Researcher: A phenylalanine in a loop of the target, a bacterial type II toxin-antitoxin system toxin of the RelE/ParE family, sits among several side chains of a nanobody.

The target sequence is: MARRIIWSKNALRDKVWILDYWFKKIGTKTYSRKLNKELKLAIQNLKHFPQMGRLLENTEIRFLVVDYYQIFYNFSDTEIRILHLWDSRRNPEDLIIEN

The starting nanobody is: EVQLVESGGGVVQPGRSLRLSCAASGFTISDDSMHWVRQAPGKGLEWIGNIYGDGGTEYNPSLKSLVTISRDDSTNTLYLQMNSLRAEDTAIYYCARVNGGPREYTRFYWGKGTLVTVSS

The predicted pose of the binder on its target:
Amino acid sequence: MARRIIWSKNALRDKVWILDYWFKKIGTKTYSRKLNKELKLAIQNLKHFPQMGRLLENTEIRFLVVDYYQIFYNFSDTEIRILHLWDSRRNPEDLIIEN
Amino acid sequence: EVQLVESGGGVVQPGRSLRLSCAASGFTISDDSMHWVRQAPGKGLEWIGNIYGDGGTEYNPSLKSLVTISRDDSTNTLYLQMNSLRAEDTAIYYCARVNGGPREYTRFYWGKGTLVTVSS
Repeated sequence: MARRIIWSKNALRDKVWILDYWFKKIGTKTYSRKLNKELKLAIQNLKHFPQMGRLLENTEIRFLVVDYYQIFYNFSDTEIRILHLWDSRRNPEDLIIEN
Repeated sequence: EVQLVESGGGVVQPGRSLRLSCAASGFTISDDSMHWVRQAPGKGLEWIGNIYGDGGTEYNPSLKSLVTISRDDSTNTLYLQMNSLRAEDTAIYYCARVNGGPREYTRFYWGKGTLVTVSS
């Protein structure tokens, strides 16, 4: 079963902001490249096993954790849609996930 | 060291029941989400269901009436009960661990698999 990975505009913006934040904070791209690779590998696992993520109660939304970041997604038979990347150390009341 | 060892597979006649076991070591299975997945010859992976740390279960809707997932925390063992087996249930059955916790790095571990052949 070959599901496509679809990044929402919000999730792409989240990723760009996170990677840029770490580049600016550290002064090199070493950690940003590592984090991007780990995100990619974790999301690739969803192609085989999208049910591995923790289900948000009363929703069809699931999430994985990479380092301190929660990767929110839903899926269908043909797609895995990345909805949001969230720093798990932030106030969860600030998190808004749109289906 | 994390290990998942499935057992209980073999040749079984159609209409019969079979219980598979997954012995886990190196972690406590009630801390994580434990899954059963199968792969029929020439097919992709098919998720069967999972049991969460609190004992709640989730099943593939197409299999829900035929399977039951349980675990025994005292022996650190996961079970899959399958009923009314059919030829299409012939597959390698894997248990899988997805470590839990909403802030823990999600890691994914597979067992070696056990073959179930449903044949007359």

How do the two meet?

Modeller: Every structure and binding outcome here comes from prediction, with no measurement behind it. Numbering runs sequentially along each chain, without an antibody scheme. That phenylalanine is target F49, surrounded by binder H35, V37, W47 and F108. The binder's CDR3 also lies along the target strand spanning F63 to V66, and binder E58 forms a salt bridge with target R62. This design is our first reference.

Researcher: What does T106->P do in CDR3?

Modeller: Binder T106 rests against target L64 and V65 and hydrogen-bonds with V65, including backbone to backbone. Proline is expected to reduce affinity, so threonine stays. No reliable pose emerges, but proline lacks both an amide hydrogen and a hydroxyl, which probably spoils the pairing with this strand.

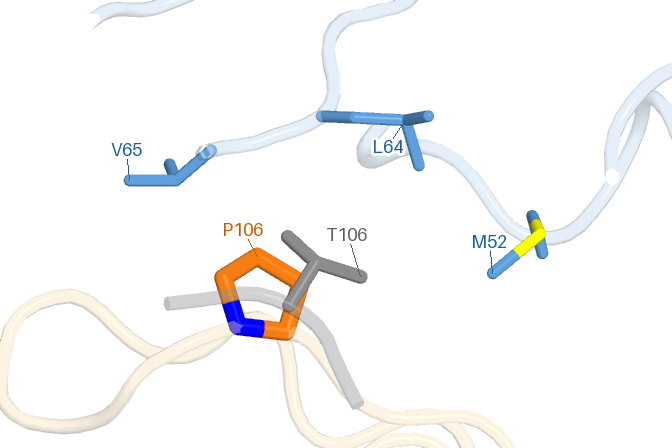
T106->P is laid onto the reference pose near target M52, L64 and V65, with the old side chain gray, the new one orange and target residues blue. In every panel, a dashed line is a polar contact in that particular model; the text counts only contacts that most of the models share.

Researcher: And Y105->L, next door?

Modeller: Binder Y105 contacts target E38, V66 and D67, with a hydrogen bond to E38. The edit is computed to be unfavorable and is dropped. The binder's placement becomes uncertain; leucine may be too short to cover the surface that the ring spans.

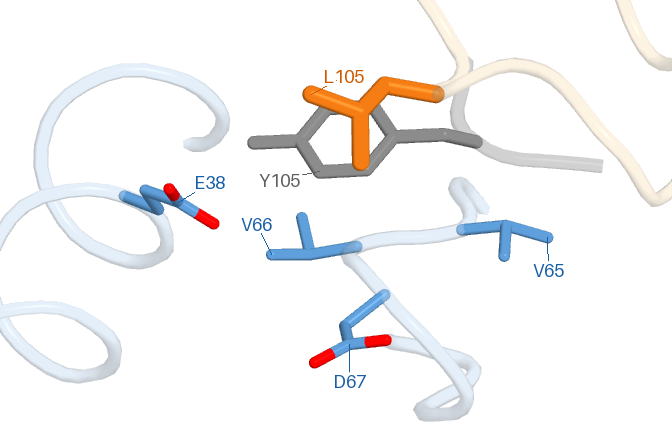
Y105->L is overlaid on the reference pose beside target E38, V65, V66 and D67.

Researcher: What about G53->D in CDR2?

Modeller: Binder G53 has no consistent target contact. Aspartate is expected to enhance affinity, and this design becomes the reference. D53 forms a salt bridge with R54, in a target loop, and binder Y52 now leans on that arginine too. Binder V98 reaches target F49 and binder R103 reaches target Y68, while hydrogen bonds to target Q70 and E38 are lost. The gain could reflect the charge pair, these wider shifts, or both.

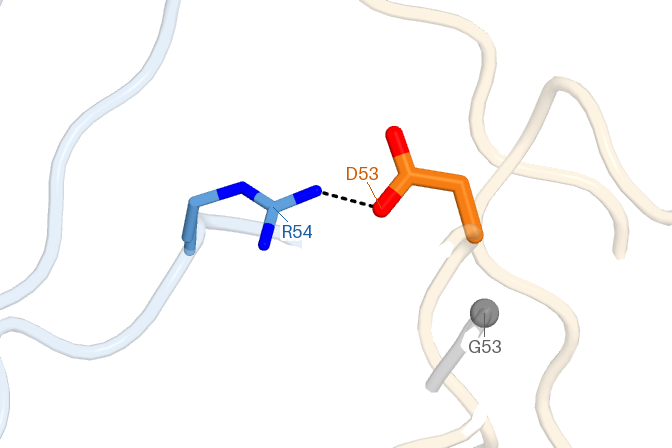
G53->D is shown with target R54.

Researcher: How does F108->I fare?

Modeller: In the reference, CDR3 residue F108 lies against target N45, F49 and M52. Isoleucine is computed to be favorable and is carried forward alongside D53. It keeps the same partners, while binder H35 gains contact with target M52 and binder T106 loses target L64. A smaller hydrophobic side chain may let this cluster settle more comfortably.

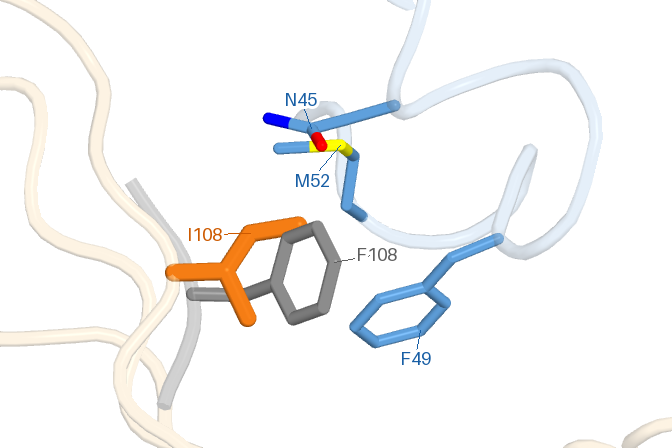
F108->I appears beside target N45, F49 and M52.

Researcher: What happens with E104->F?

Modeller: Binder E104, in CDR3, makes a backbone-to-backbone hydrogen bond with target D67. Predicted affinity is about the same, and the reference stands. Phenylalanine only grazes target V65 and D67. Since the original bond uses the main chain, the side chain's identity may matter little here.

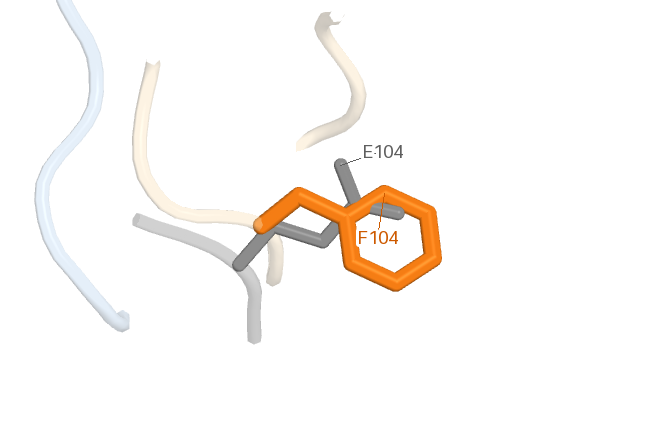
E104->F is shown with no target residue near enough to draw.

Researcher: And I108->W?

Modeller: Binder I108 touches target N45, F49 and M52. With tryptophan, the design is computed to be unfavorable, so isoleucine remains. Those contacts persist, but binder H35 loses target M52 and binder E58 loses target L55. Both aromatic residues rank below isoleucine, suggesting that bulk here nudges neighboring contacts apart.

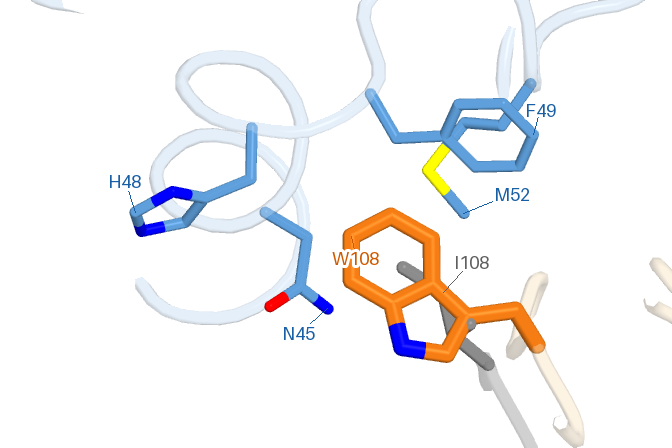
I108->W is drawn with target N45, H48, F49 and M52.

Researcher: What does R103->K change?

Modeller: CDR3 residue R103 rests on target Y68. The edit is computed to be roughly neutral and is not adopted. Lysine makes the same contact, presumably because either long, flexible side chain can lie against the ring.

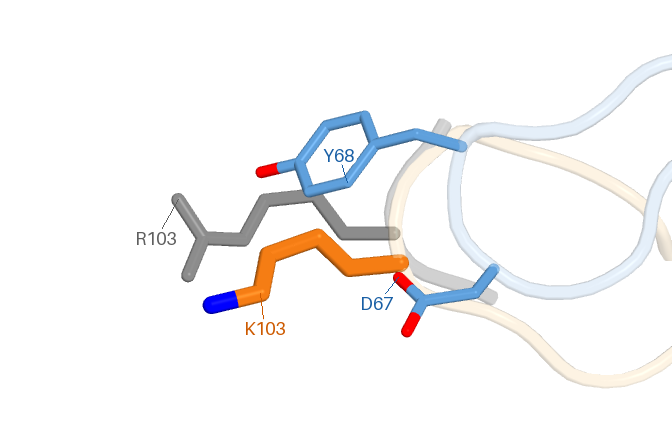
R103->K is shown near target D67 and Y68.

Researcher: How about V98->K?

Modeller: Binder V98, near the start of CDR3, sits against target F49 and M52. Lysine is expected to reduce affinity sharply, and valine stays. There is no dependable pose to inspect, but burying a charge against these nonpolar side chains is likely to be costly.

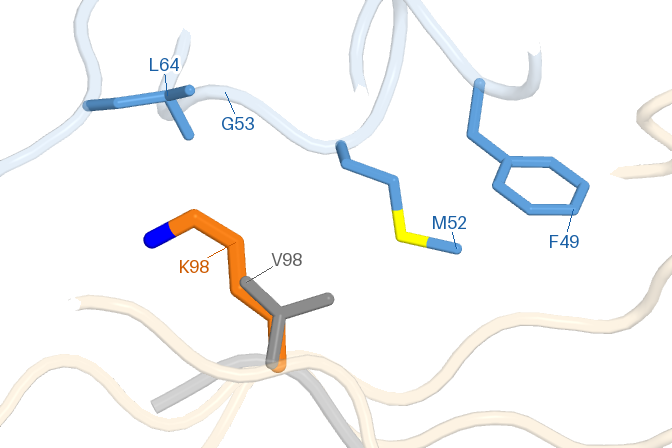
V98->K appears with target F49, M52, G53 and L64.

Researcher: And H35->W in CDR1?

Modeller: Binder H35 also touches target F49 and M52. This edit is computed to be strongly unfavorable and is set aside. The complex cannot be placed with confidence. Although tryptophan often suits nonpolar surfaces, it is probably too large for a spot already shared with binder V37, W47 and V98.

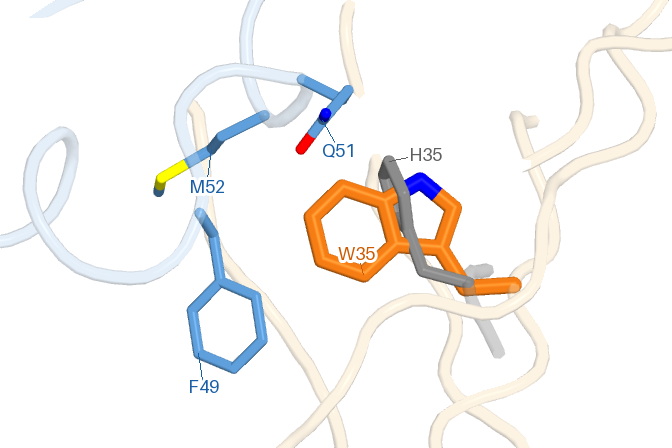
H35->W is drawn beside target F49, Q51 and M52.

Researcher: What follows from D53->Q?

Modeller: Binder D53 holds the salt bridge to target R54. Replacing it with glutamine is expected to reduce affinity, leaving the reference unchanged. Q53 merely brushes R54, and binder Y52 loses its contacts with target R54 and L55, although CDR3 gains some elsewhere. A longer, uncharged side chain may disturb this corner without offering a charge pair in return.

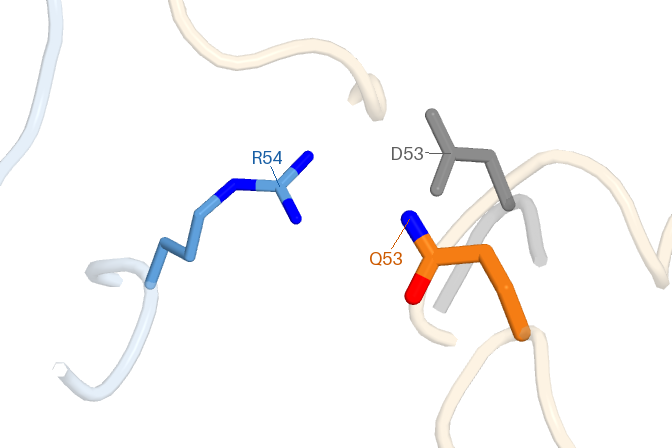
D53->Q is shown next to target R54.

Researcher: What about V98->D?

Modeller: Again, the binder's valine contacts target F49 and M52. Aspartate is computed to be highly unfavorable and is not kept. No trustworthy pose results. With both charges faring badly, the likely requirement is a nonpolar side chain.

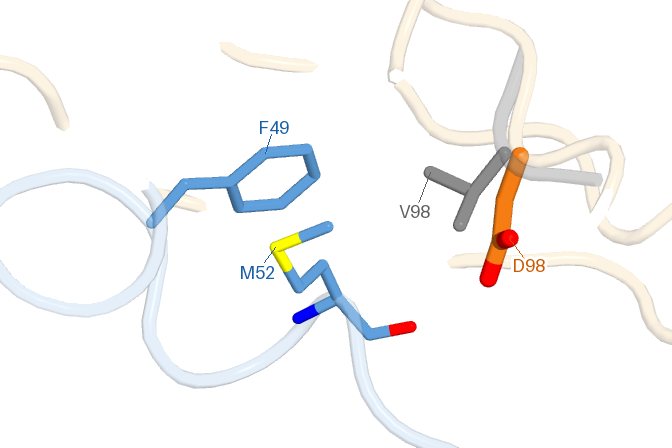
V98->D is laid onto the reference pose by target F49 and M52.

Researcher: And D53->G, with I108 now present?

Modeller: This removes the aspartate paired with target R54. Affinity is expected to stay about level, and the reference retains D53. Glycine makes no lasting contact, but binder G100 gains a backbone hydrogen bond to target R54, and binder P102 engages target F63 and Q70. These may compensate. The contacts do not fully explain why aspartate's earlier advantage disappears, but the salt bridge seems dispensable in this background.

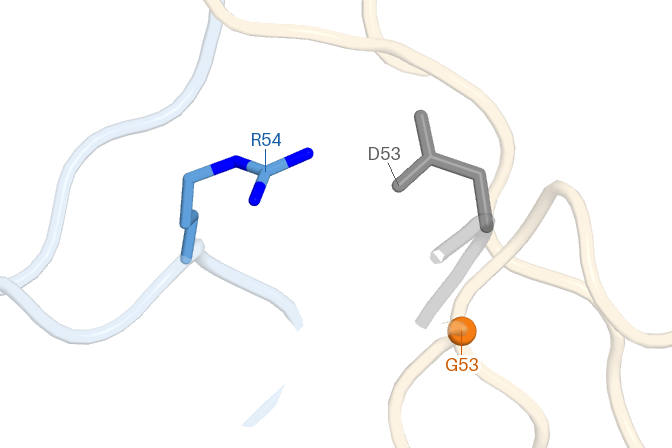
D53->G is drawn with target R54.

Researcher: How does Y52->K compare?

Modeller: Binder Y52, in CDR2, lies against target R54 and hydrogen-bonds to the backbone of target L55. Lysine is expected to enhance affinity, so it joins D53 and I108 in the reference. K52 has no stable target contact itself. The backbone of binder G100 now bonds to target R54, and binder P102 meets target F63 and Q70, while some contacts with target M52, L55 and E38 lapse. Removing the ring may free R54 to meet CDR3, though the contacts alone do not settle the cause.

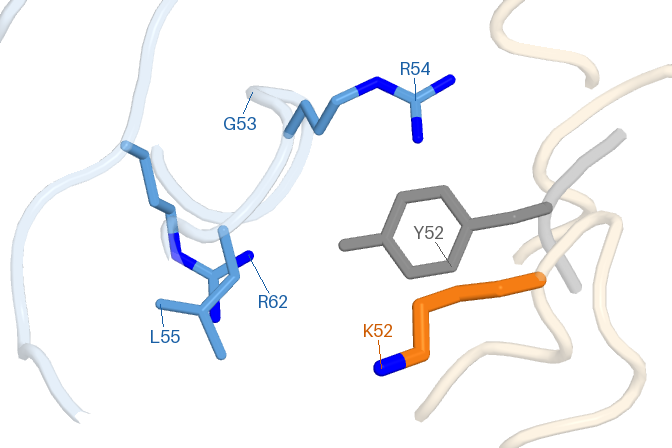
Y52->K appears with target G53, R54, L55 and R62.

Researcher: What does G100->Q do?

Modeller: CDR3 residue G100 hydrogen-bonds to target R54 through its backbone. Glutamine is computed to be unfavorable, so glycine stays. Q100 touches R54 and bonds to the backbone of target M52, but binder P102 loses target F63 and Q70, and binder Y105 loses its bond to target E38. Making room for a side chain probably displaces the loop.

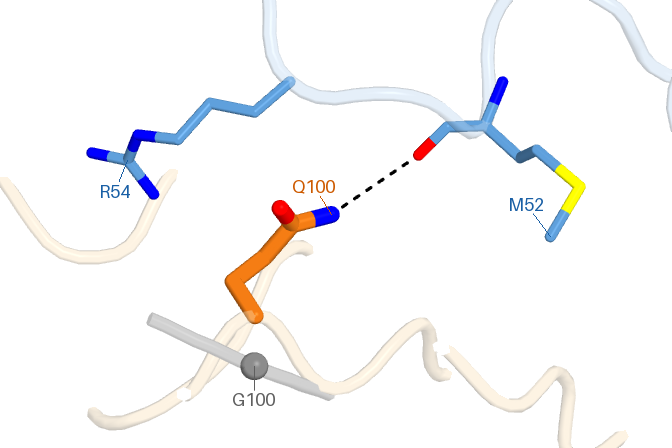
G100->Q is shown beside target M52 and R54.

Researcher: And Y105->N?

Modeller: In this reference, binder Y105 covers target E38, V66 and D67 and hydrogen-bonds to E38. The edit is expected to reduce affinity and is left behind. Asparagine keeps V66 and bonds to the D67 backbone, but no longer reaches E38. Taken with leucine, this suggests that tyrosine's length and broad ring matter.

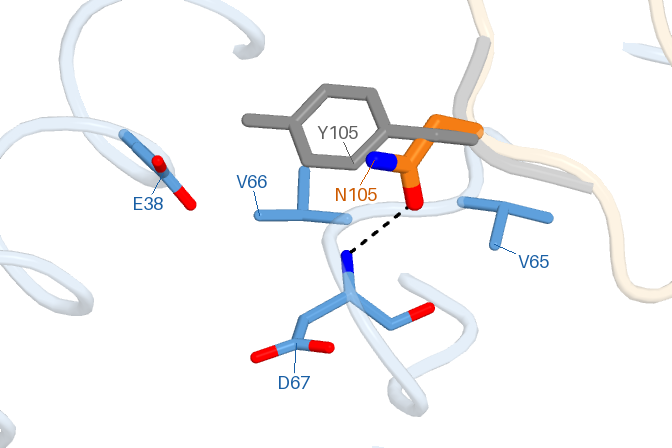
Y105->N is drawn with target E38, V65, V66 and D67.

Researcher: What comes of P102->E?

Modeller: Binder P102, in CDR3, rests on target F63, and its backbone bonds to target Q70. The computed outcome is essentially unchanged, so proline remains. Glutamate preserves both interactions and adds packing and a salt bridge with target R54. The cost of shedding water, or of losing proline's rigidity, may cancel that gain.

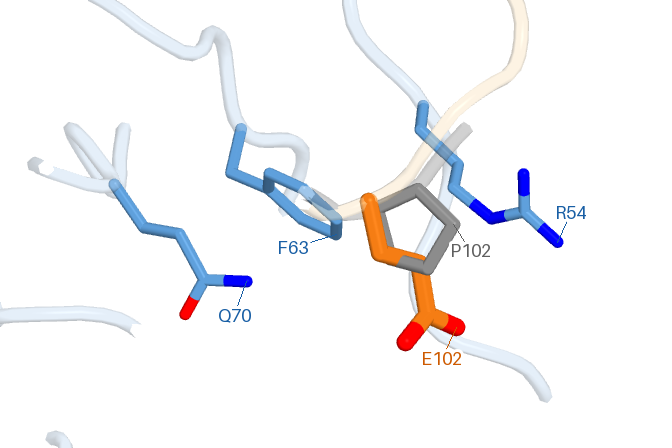
P102->E appears near target R54, F63 and Q70.

Researcher: How about G100->R?

Modeller: Binder G100 supplies that backbone bond to target R54. Arginine is expected to reduce affinity greatly and is not adopted. It presses against R54, bringing positive charges together, and binder P102 again loses target F63 and Q70. Repulsion probably compounds the loop displacement suspected with glutamine.

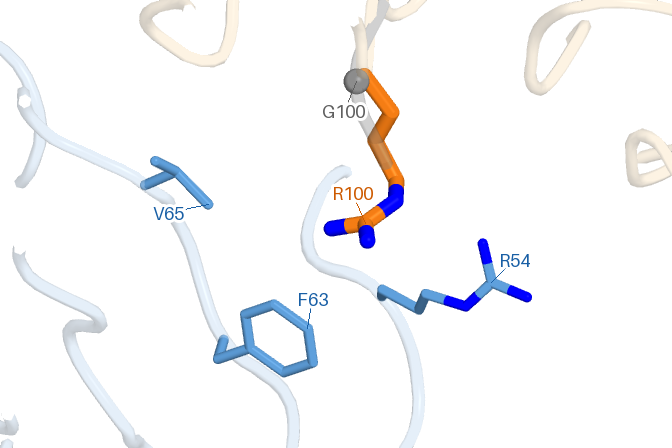
G100->R is shown with target R54, F63 and V65.

Researcher: Which design ranks best overall?

Modeller: The one carrying Y52->K/G53->D/F108->I. It is computed to be far more favorable than the start, with moderate confidence in its predicted interface.

Its sequence is: EVQLVESGGGVVQPGRSLRLSCAASGFTISDDSMHWVRQAPGKGLEWIGNIKDDGGTEYNPSLKSLVTISRDDSTNTLYLQMNSLRAEDTAIYYCARVNGGPREYTRIYWGKGTLVTVSS

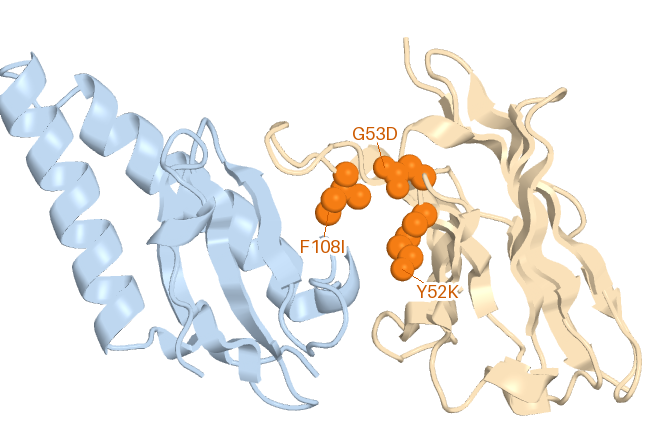
The whole final complex shows the target in pale blue and the binder in pale orange, with the side chains of Y52->K/G53->D/F108->I as orange spheres.

Researcher: So what does this target want from a binder?

Modeller: The predictions favor a snug, uncharged pocket around target F49 and M52, built from binder H35, V37, W47, V98, I108 and W110. Compact hydrophobic side chains suit 98 and 108, while charge at 98 and tryptophan at 35 or 108 are disfavored.

Along the target strand, they favor binder T106, whose backbone pairs with target V65, and a tyrosine at 105 stretching from target V66 to E38. Proline at 106 and shorter side chains at 105 fare worse. Binder positions 102 to 104 tolerate the substitutions tried.

Near target R54 and R62, the preferred design has acidic residues at binder 53 and 58, although glycine can serve at 53 and position 58 is untested. Lysine is favored over tyrosine at 52. At binder 100, the predictions favor glycine offering its backbone to target R54, and weigh against a long side chain, especially a positively charged one.